Scientist: The target is the flagellar protein FliT from Paenibacillus, possibly just one domain of it: MELIENLFQQLINKSEDLLRIFKTPPLPEDFNEVDHLFASRDELLEQLEQHLQRTAEVKQFTHIYNAWQTIELELRTIVQNTMQELDLKVKAAKNLHSQAQTNSNKYDSYLKQMPYGAFLDKKR

The starting minibinder is: MSKEEKREKKRKELKAAAEAEVEAVDAIEDDEDPLAKKLKKFIKRYLRASWVIELIGPLLEDFYGDN

Predicted complex (target, then binder):
């Protein structure tokens, strides 16, 4: 019981650190800290999954799971926005022949795109 | 069919979807753009690490139905 809550708390801490790194440009020169955080999160997720599969009463963890998921949703949103910006920059650079169709101000509209699967309605 | 088999099937589907996203990001050109290279590296690492998160939620919702 205490173990699962501790795993969730460690996940929260790692996810908050990843979020802070992405929200606070510039991105670090040394990617080792980011790699370490992801590797630690991977290990925690594996352990969490195994323990939850063996736990009969999981309702008590919904609160801390939702707290963790709020952080992960924000991180996913930032990642998805960044992917879209990168893709648009590449297409604009290649688009020498299409001319000007993409000169619109696209940056200011990307922040609000949340994928459907990232909704926090899983609490219902 | 079994709960174990359904979970393994979902695991394979999620991993495959994540790897498809990684391939799409990897294909984004980053010629001579160190920032784009850093962002791609972060995003690819995130995608490879985060598909497992989708397996956690269902484990918490067994008692509220499988809606």
């Amino acid at each position: 019981m205490e173990l699962i809550e501790n795993l969730f708390q460690q996940l929260i801490n790692k996810s908050e650190d990843l979020l802070r790194i992405f929200k606070t440009p510039p991105l670090p020169e040394d990617f080792n800290e980011v790699d370490h955080l992801f590797a630690s999160r991977d290990e925690l997720l594996e352990q969490l999954e195994q323990h939850l599969q063996r736990t009969a009463e999981v309702k008590q963890f919904t609160h801390i799971y939702n707290a963790w998921q709020t952080i992960e949703l924000e991180l996913r949103t930032i990642v998805q926005n960044t992917m879209q910006e990168l893709d648009l920059k590449v297409k604009a650079a290649k688009n020498l022949h299409s001319q000007a169709q993409t000169n619109s101000n696209k940056y200011d509209s990307y922040l609000k795109q949340m994928p459907y699967g990232a909704f926090l309605d899983k609490k219902r | 069919m079994s709960k174990e088999e359904k979970r393994e099937k979902k695991r394979k589907e999620l991993k495959a979807a994540a790897e498809a996203e990684v391939e799409a990001v990897d294909a984004i050109e980053d010629d001579e753009d160190p920032l784009a290279k850093k962002l791609k590296k972060f995003i690819k690492r995130y995608l490879r690490a985060s598909w497992v998160i989708e397996l956690i939620g269902p484990l918490l919702e067994d008692f509220y139905g499988d809606n």

Colleague: All the structures and effects on binding here are computed, so however believable they seem, none is a measurement.

Scientist: What happens when the binder's Tyr46 goes to Ile? It sits in the second helix, against the target's Phe38, Leu75, Arg76 and Val79.

Colleague: The predicted effect is strongly negative, and we keep the starting sequence as the working design. The model cannot place the altered binder reliably, so there are no new contacts to read. A short, branched side chain probably cannot fill the space that the tyrosine ring spans.

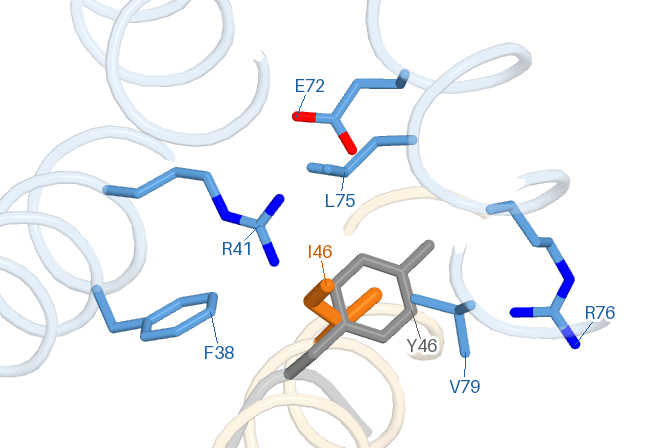
Tyr46 to Ile near the target's Phe38, Leu75, Arg76 and Val79, with the old side chain gray, the new one orange and target residues blue. Each close-up shows one of several predicted models, with close polar atoms joined by dashes; the description keeps to bonds found in a majority of the models.

Scientist: Further along that helix, Leu59 rests against the target's Glu49, Leu52 and Gln53. What about Leu59 to Glu?

Colleague: That design is less likely to bind, by the model. The leucine's packing disappears, and the new carboxylate lies near the target's Glu49, which probably repels it. Elsewhere the binder's Tyr46 gains a hydrogen bond to target Glu72, but its Glu29 loses a salt bridge to target Lys94.

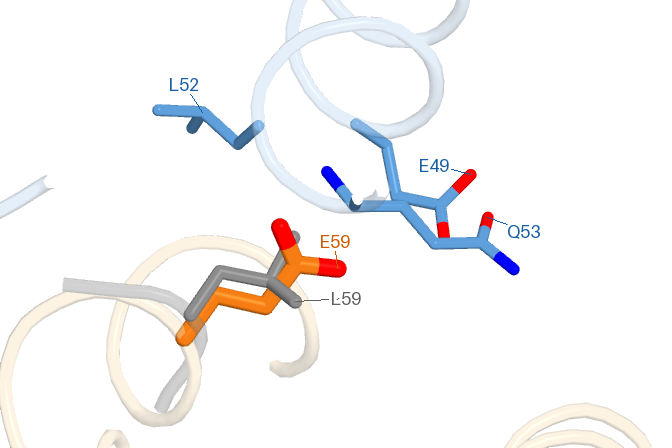
Leu59 to Glu, with the target's Glu49, Leu52 and Gln53.

Scientist: Phe63, in the binder's closing loop, only grazes the target's Val58. How does Phe63 to Leu fare?

Colleague: The predicted effect is neutral, so Phe63 stays. Leucine settles more fully against Val58, but this peripheral spot seems to accept either hydrophobic side chain.

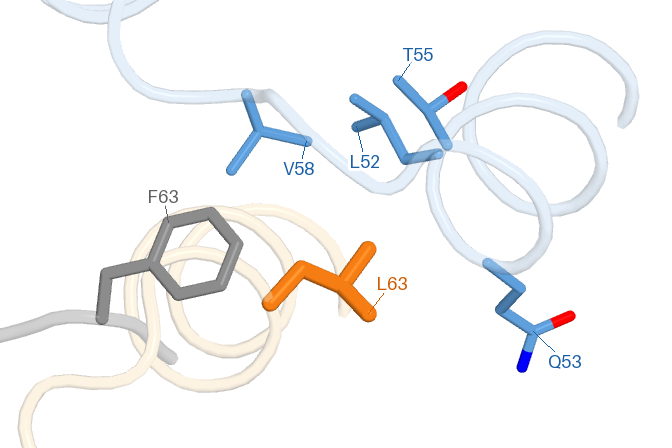
Phe63 to Leu near the target's Val58, with the old binder laid onto the new pose.

Scientist: Back to the binder's Tyr46, among the target's Phe38, Leu75, Arg76 and Val79. And Tyr46 to Lys?

Colleague: By the model, it is much less likely to bind. Lysine still reaches Phe38, Leu75 and Val79 and forms a salt bridge with the target's Glu72, but its charge lands near the target's Arg41 and Arg76. The binder's Ser50 also loses its hydrogen bond to that Arg41. Together with the isoleucine result, this suggests the site needs a broad, uncharged ring.

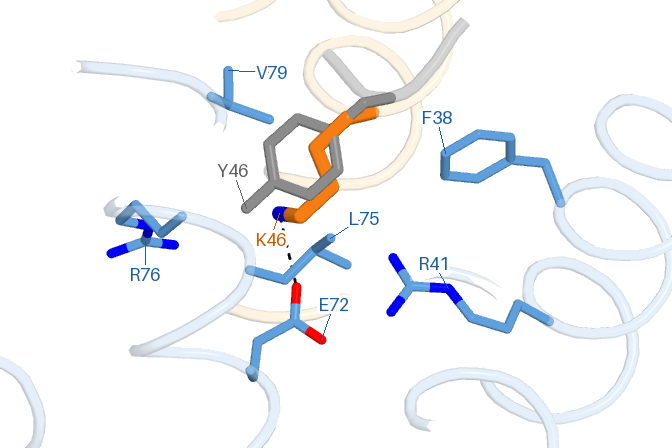
Tyr46 to Lys, with the target's Phe38, Arg41, Glu72, Leu75, Arg76 and Val79.

Scientist: What if the binder's Leu59 goes to Val, in its place beside the target's Glu49, Leu52 and Gln53?

Colleague: The effect is predicted to be negative. Of those partners, valine keeps only Leu52, and a new salt bridge from the binder's Arg11 to target Glu46 doesn't compensate. Being hydrophobic is apparently not enough here without leucine's reach.

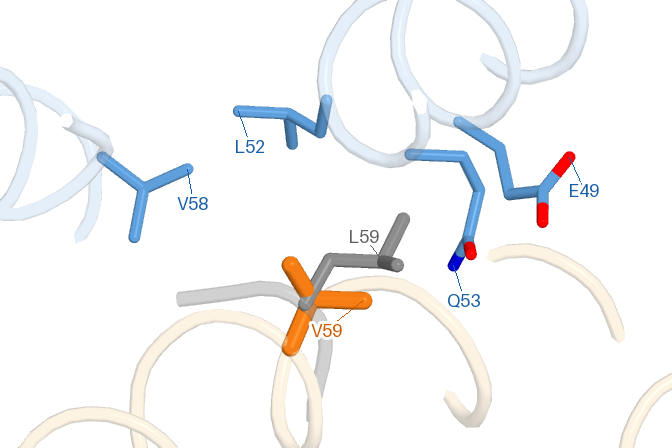
Leu59 to Val, with the target's Glu49, Leu52, Gln53 and Val58.

Scientist: In the loop between the binder's helices, Ile28 leans on the target's Leu86. What does Ile28 to Glu do?

Colleague: It makes the design less likely to bind, by the model. The Leu86 contact goes, and the glutamate sits near the target's Asp87, another negative charge. The binder's Val25 and Glu29 also come away from the target's Met83 and Val90, so repulsion and lost packing may loosen this whole edge.

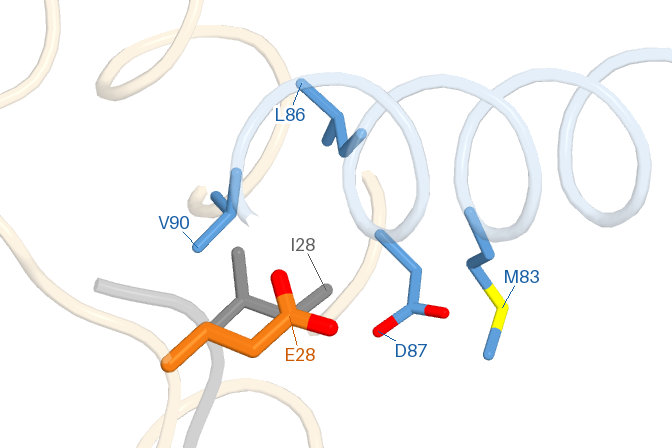
Ile28 to Glu, with the target's Met83, Leu86, Asp87 and Val90.

Scientist: The binder's Phe42, in the second helix, nestles among the target's Phe22, Phe31 and Val34. How about Phe42 to Arg?

Colleague: The predicted effect is heavily negative, and no trustworthy arrangement of the complex emerges. The likely cause is that an aromatic and hydrophobic pocket gives a charged group little in return for the water it must shed.

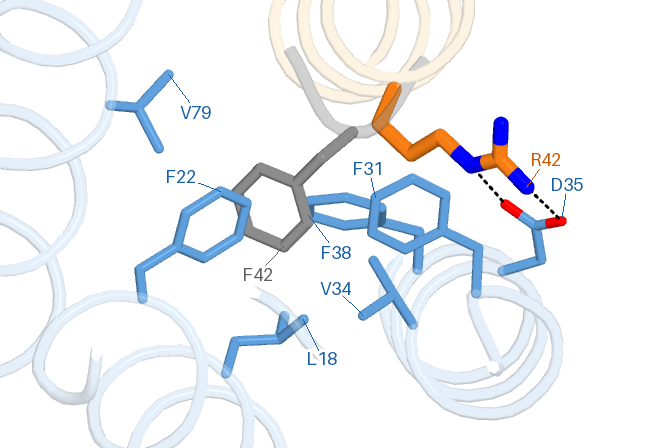
Phe42 to Arg, with target residues including Phe22, Phe31, Val34 and Phe38.

Scientist: Ala24, in the binder's first helix, has no consistent contact with the target. What comes of Ala24 to Arg?

Colleague: This one is more likely to bind, by the model, and it becomes the working design. The arginine just brushes the target's Met83 and Asp87. A positive charge near Asp87 may help, but no salt bridge appears, and such light contacts don't fully explain the gain.

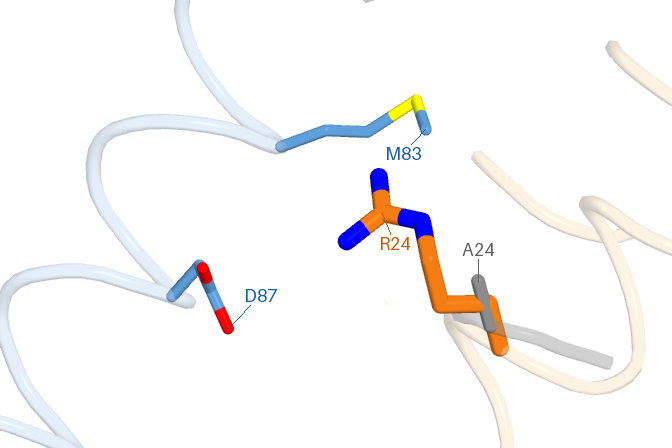
Ala24 to Arg, with the target's Met83 and Asp87.

Scientist: With Arg24 in place, Leu39 in the second helix touches the target's Phe22, Leu27, Thr82 and Leu86. And Leu39 to Phe?

Colleague: The prediction is essentially unchanged, and we keep leucine. The ring holds on to Phe22, Leu27 and Thr82 but gives up Leu86. There seems to be room for more bulk, without any reward for it.

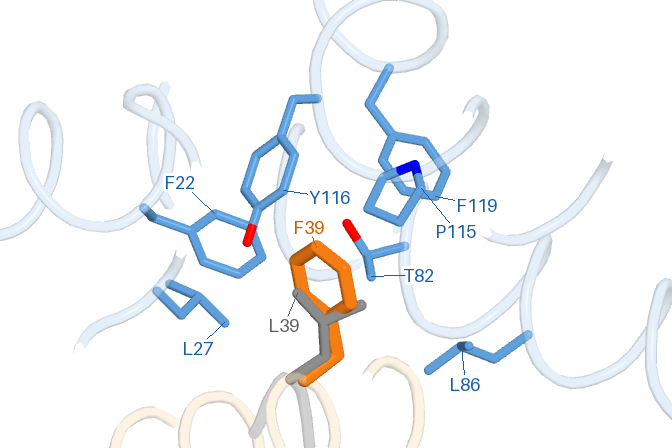
Leu39 to Phe, with target residues including Phe22, Leu27, Thr82 and Leu86.

Scientist: The binder's Glu54, also in the second helix, forms a salt bridge with the target's Arg76. What about Glu54 to Asp?

Colleague: It is about as likely to bind, by the model, so Glu54 remains. Aspartate preserves the bridge, and the binder's Arg45 picks up one with target Asp42. Either acid appears to serve, perhaps because the flexible arginine can adjust.

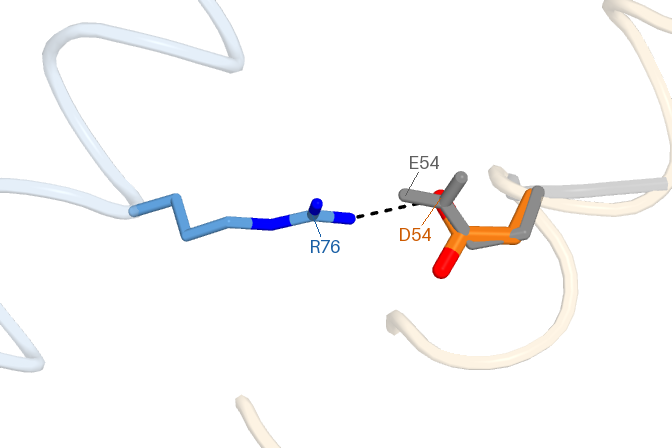
Glu54 to Asp, with the target's Arg76.

Scientist: Tyr64, in the binder's closing loop, lies against the target's Lys59. How does Tyr64 to Phe turn out?

Colleague: Here the predicted effect is negative. Phenylalanine has no lasting contact with the target, although the binder's Ile56 now reaches target Phe8 and its Arg45 pairs with target Asp42. The tyrosine hydroxyl may help hold the ring by the lysine at this exposed edge, but no hydrogen bond is evident to confirm that.

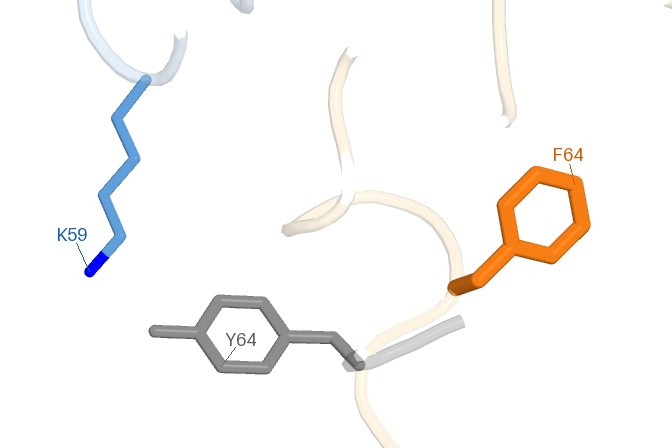
Tyr64 to Phe, with the target's Lys59.

Scientist: In the binder's first helix, Val25 presses against the target's Met83. What follows from Val25 to Ser?

Colleague: The model makes it less likely to bind. Serine hardly reaches Met83, and being small and polar it is probably a poor partner for methionine's greasy side chain.

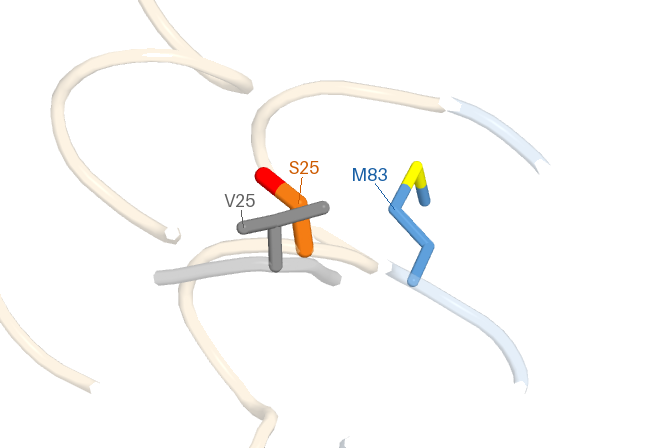
Val25 to Ser, with the target's Met83.

Scientist: In the working design, the binder's Phe42 is surrounded by the target's Leu18, Phe22, Phe31, Val34 and Phe38. What about Phe42 to Lys?

Colleague: A large negative effect is predicted. As with arginine, the model finds no dependable way to dock the binder. Both substitutions trade a flat ring for a flexible, charged chain, which suggests that this hydrophobic pocket anchors the interface.

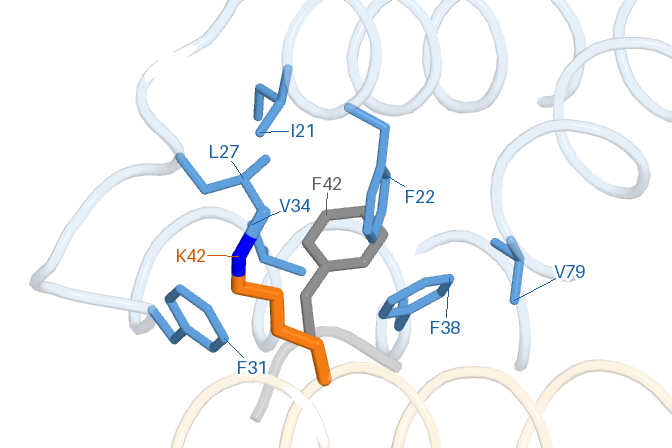
Phe42 to Lys, with target residues including Ile21, Phe22, Phe31, Val34 and Phe38.

Scientist: Suppose the binder's Leu59 goes to Glu with Arg24 present. The leucine still touches the target's Glu49, Leu52 and Gln53.

Colleague: Then the design is far less likely to bind, by the model. Glutamate only skims the target's Leu52, Gln53 and Val58, and the binder's Ile56 loses its contact with target Trp68. No close clash of charges shows this time, so lost hydrophobic packing looks like the common cause.

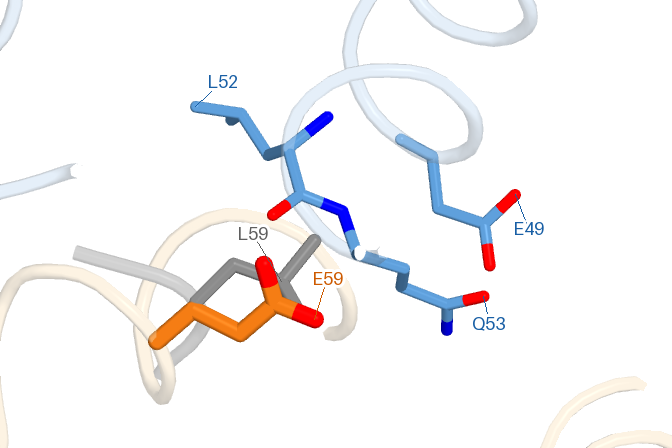
Leu59 to Glu in the Arg24 design, with the target's Glu49, Leu52 and Gln53.

Scientist: The binder's Lys41, in the second helix, lies along the target's Phe31. What does Lys41 to Ala give?

Colleague: The predicted effect is positive, and Ala41 joins Arg24 in the working design. Alanine still touches Phe31, so the contacts don't explain the improvement. It may help that alanine favors a helix and spares a long, charged chain from being confined beside the ring.

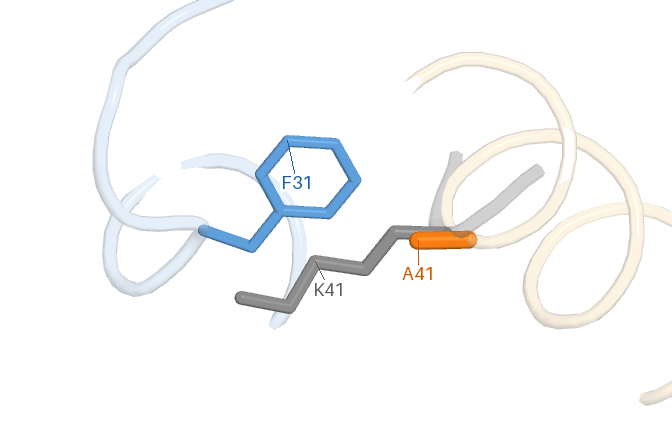
Lys41 to Ala, with the target's Phe31.

Scientist: Val52, on the same binder helix, meets the target's Leu45. How about Val52 to Thr?

Colleague: The model sees no real difference, and valine stays. Threonine has a similar shape but makes only faint contact with Leu45, which suggests this contact contributes little.

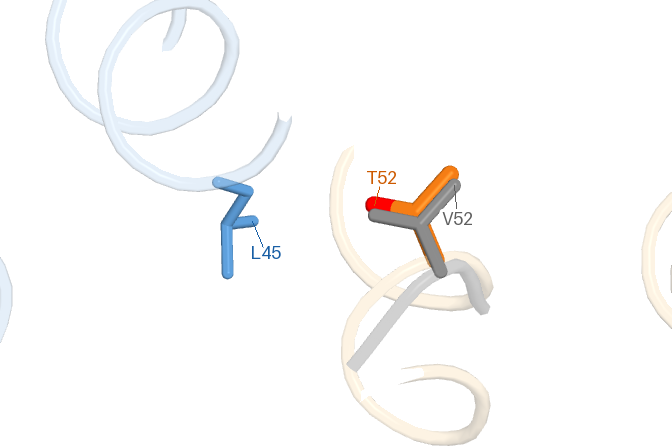
Val52 to Thr, with the target's Leu45.

Scientist: Now that the binder has both Arg24 and Ala41, what does Leu59 to Glu do? Its target neighbors remain Glu49, Leu52 and Gln53.

Colleague: The predicted effect is sharply negative. Glutamate retains only Leu52. The binder's Arg7 gives up its packing against target Glu49 and hydrogen-bonds to Gln53, while the binder's Ala49 loses its contacts with the target's Phe38 and Arg41. The gains elsewhere apparently cannot replace the leucine's fit.

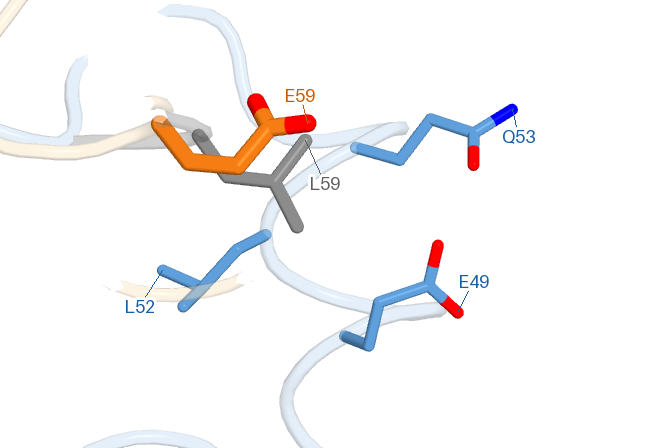
Leu59 to Glu in the Arg24 and Ala41 design, with the target's Glu49, Leu52 and Gln53.

Scientist: Ile53, in the binder's second helix, fits against the target's Leu45, Trp68 and Glu72. And Ile53 to Leu?

Colleague: By the model it is neither more nor less likely to bind, so isoleucine stays. Leucine keeps those partners and adds the target's Arg41, while the binder's Val52 slips off Leu45. The site seems to tolerate either shape at this size.

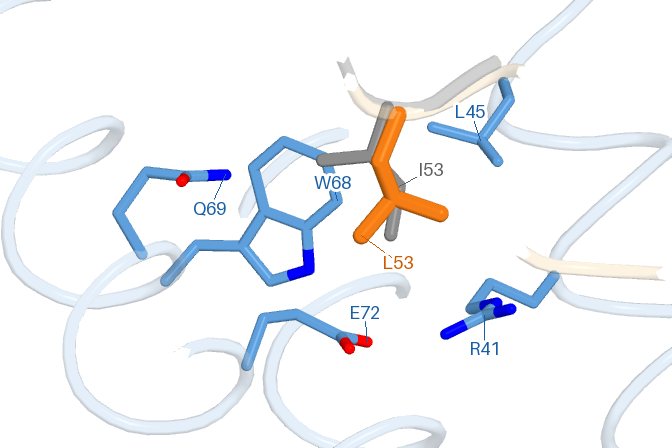
Ile53 to Leu, with the target's Arg41, Leu45, Trp68 and Glu72.

Scientist: Which design is best overall?

Colleague: The one carrying Ala24 to Arg and Lys41 to Ala. By the model it is much more likely to bind than the starting design, and its interface is predicted with confidence. Its sequence is: MSKEEKREKKRKELKAAAEAEVERVDAIEDDEDPLAKKLKAFIKRYLRASWVIELIGPLLEDFYGDN

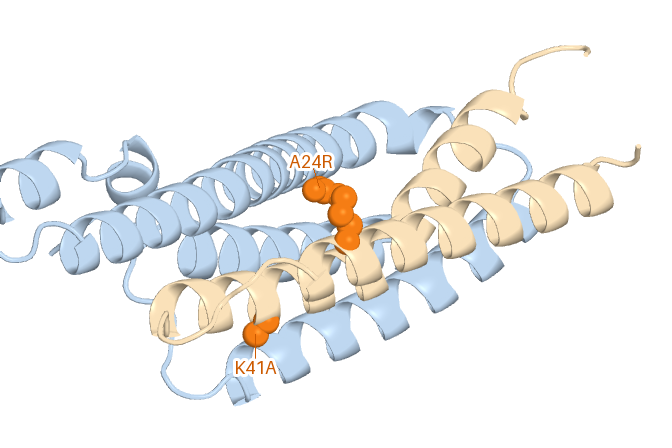
The whole final complex, with the target pale blue, the binder pale orange and the side chains that differ from the start as orange spheres.

Scientist: So what does this target want from a binder?

Colleague: The predictions favor a helix with a largely hydrophobic face. On the binder, Phe42 fills the pocket by the target's Phe22, Phe31 and Val34, Tyr46 spreads its ring from the target's Phe38 to Val79, and Leu59 reaches the target's Leu52 and its neighbors. Binder positions 39, 53 and 63 accept the hydrophobic alternatives tried. Ile43, Ile56 and Leu60 also lie in the interface, but are untested.

Around that core, the predictions favor the binder's nonpolar Val25 and Ile28 against the target's Met83 and Leu86, arginine at binder position 24 near target Asp87, alanine over lysine at 41, and tyrosine over phenylalanine at 64. Either acid at 54 can pair with the target's Arg76. They argue against positive charges at binder positions 42 and 46, glutamate at 28 or 59, and smaller side chains that give up packing at 25, 46 or 59.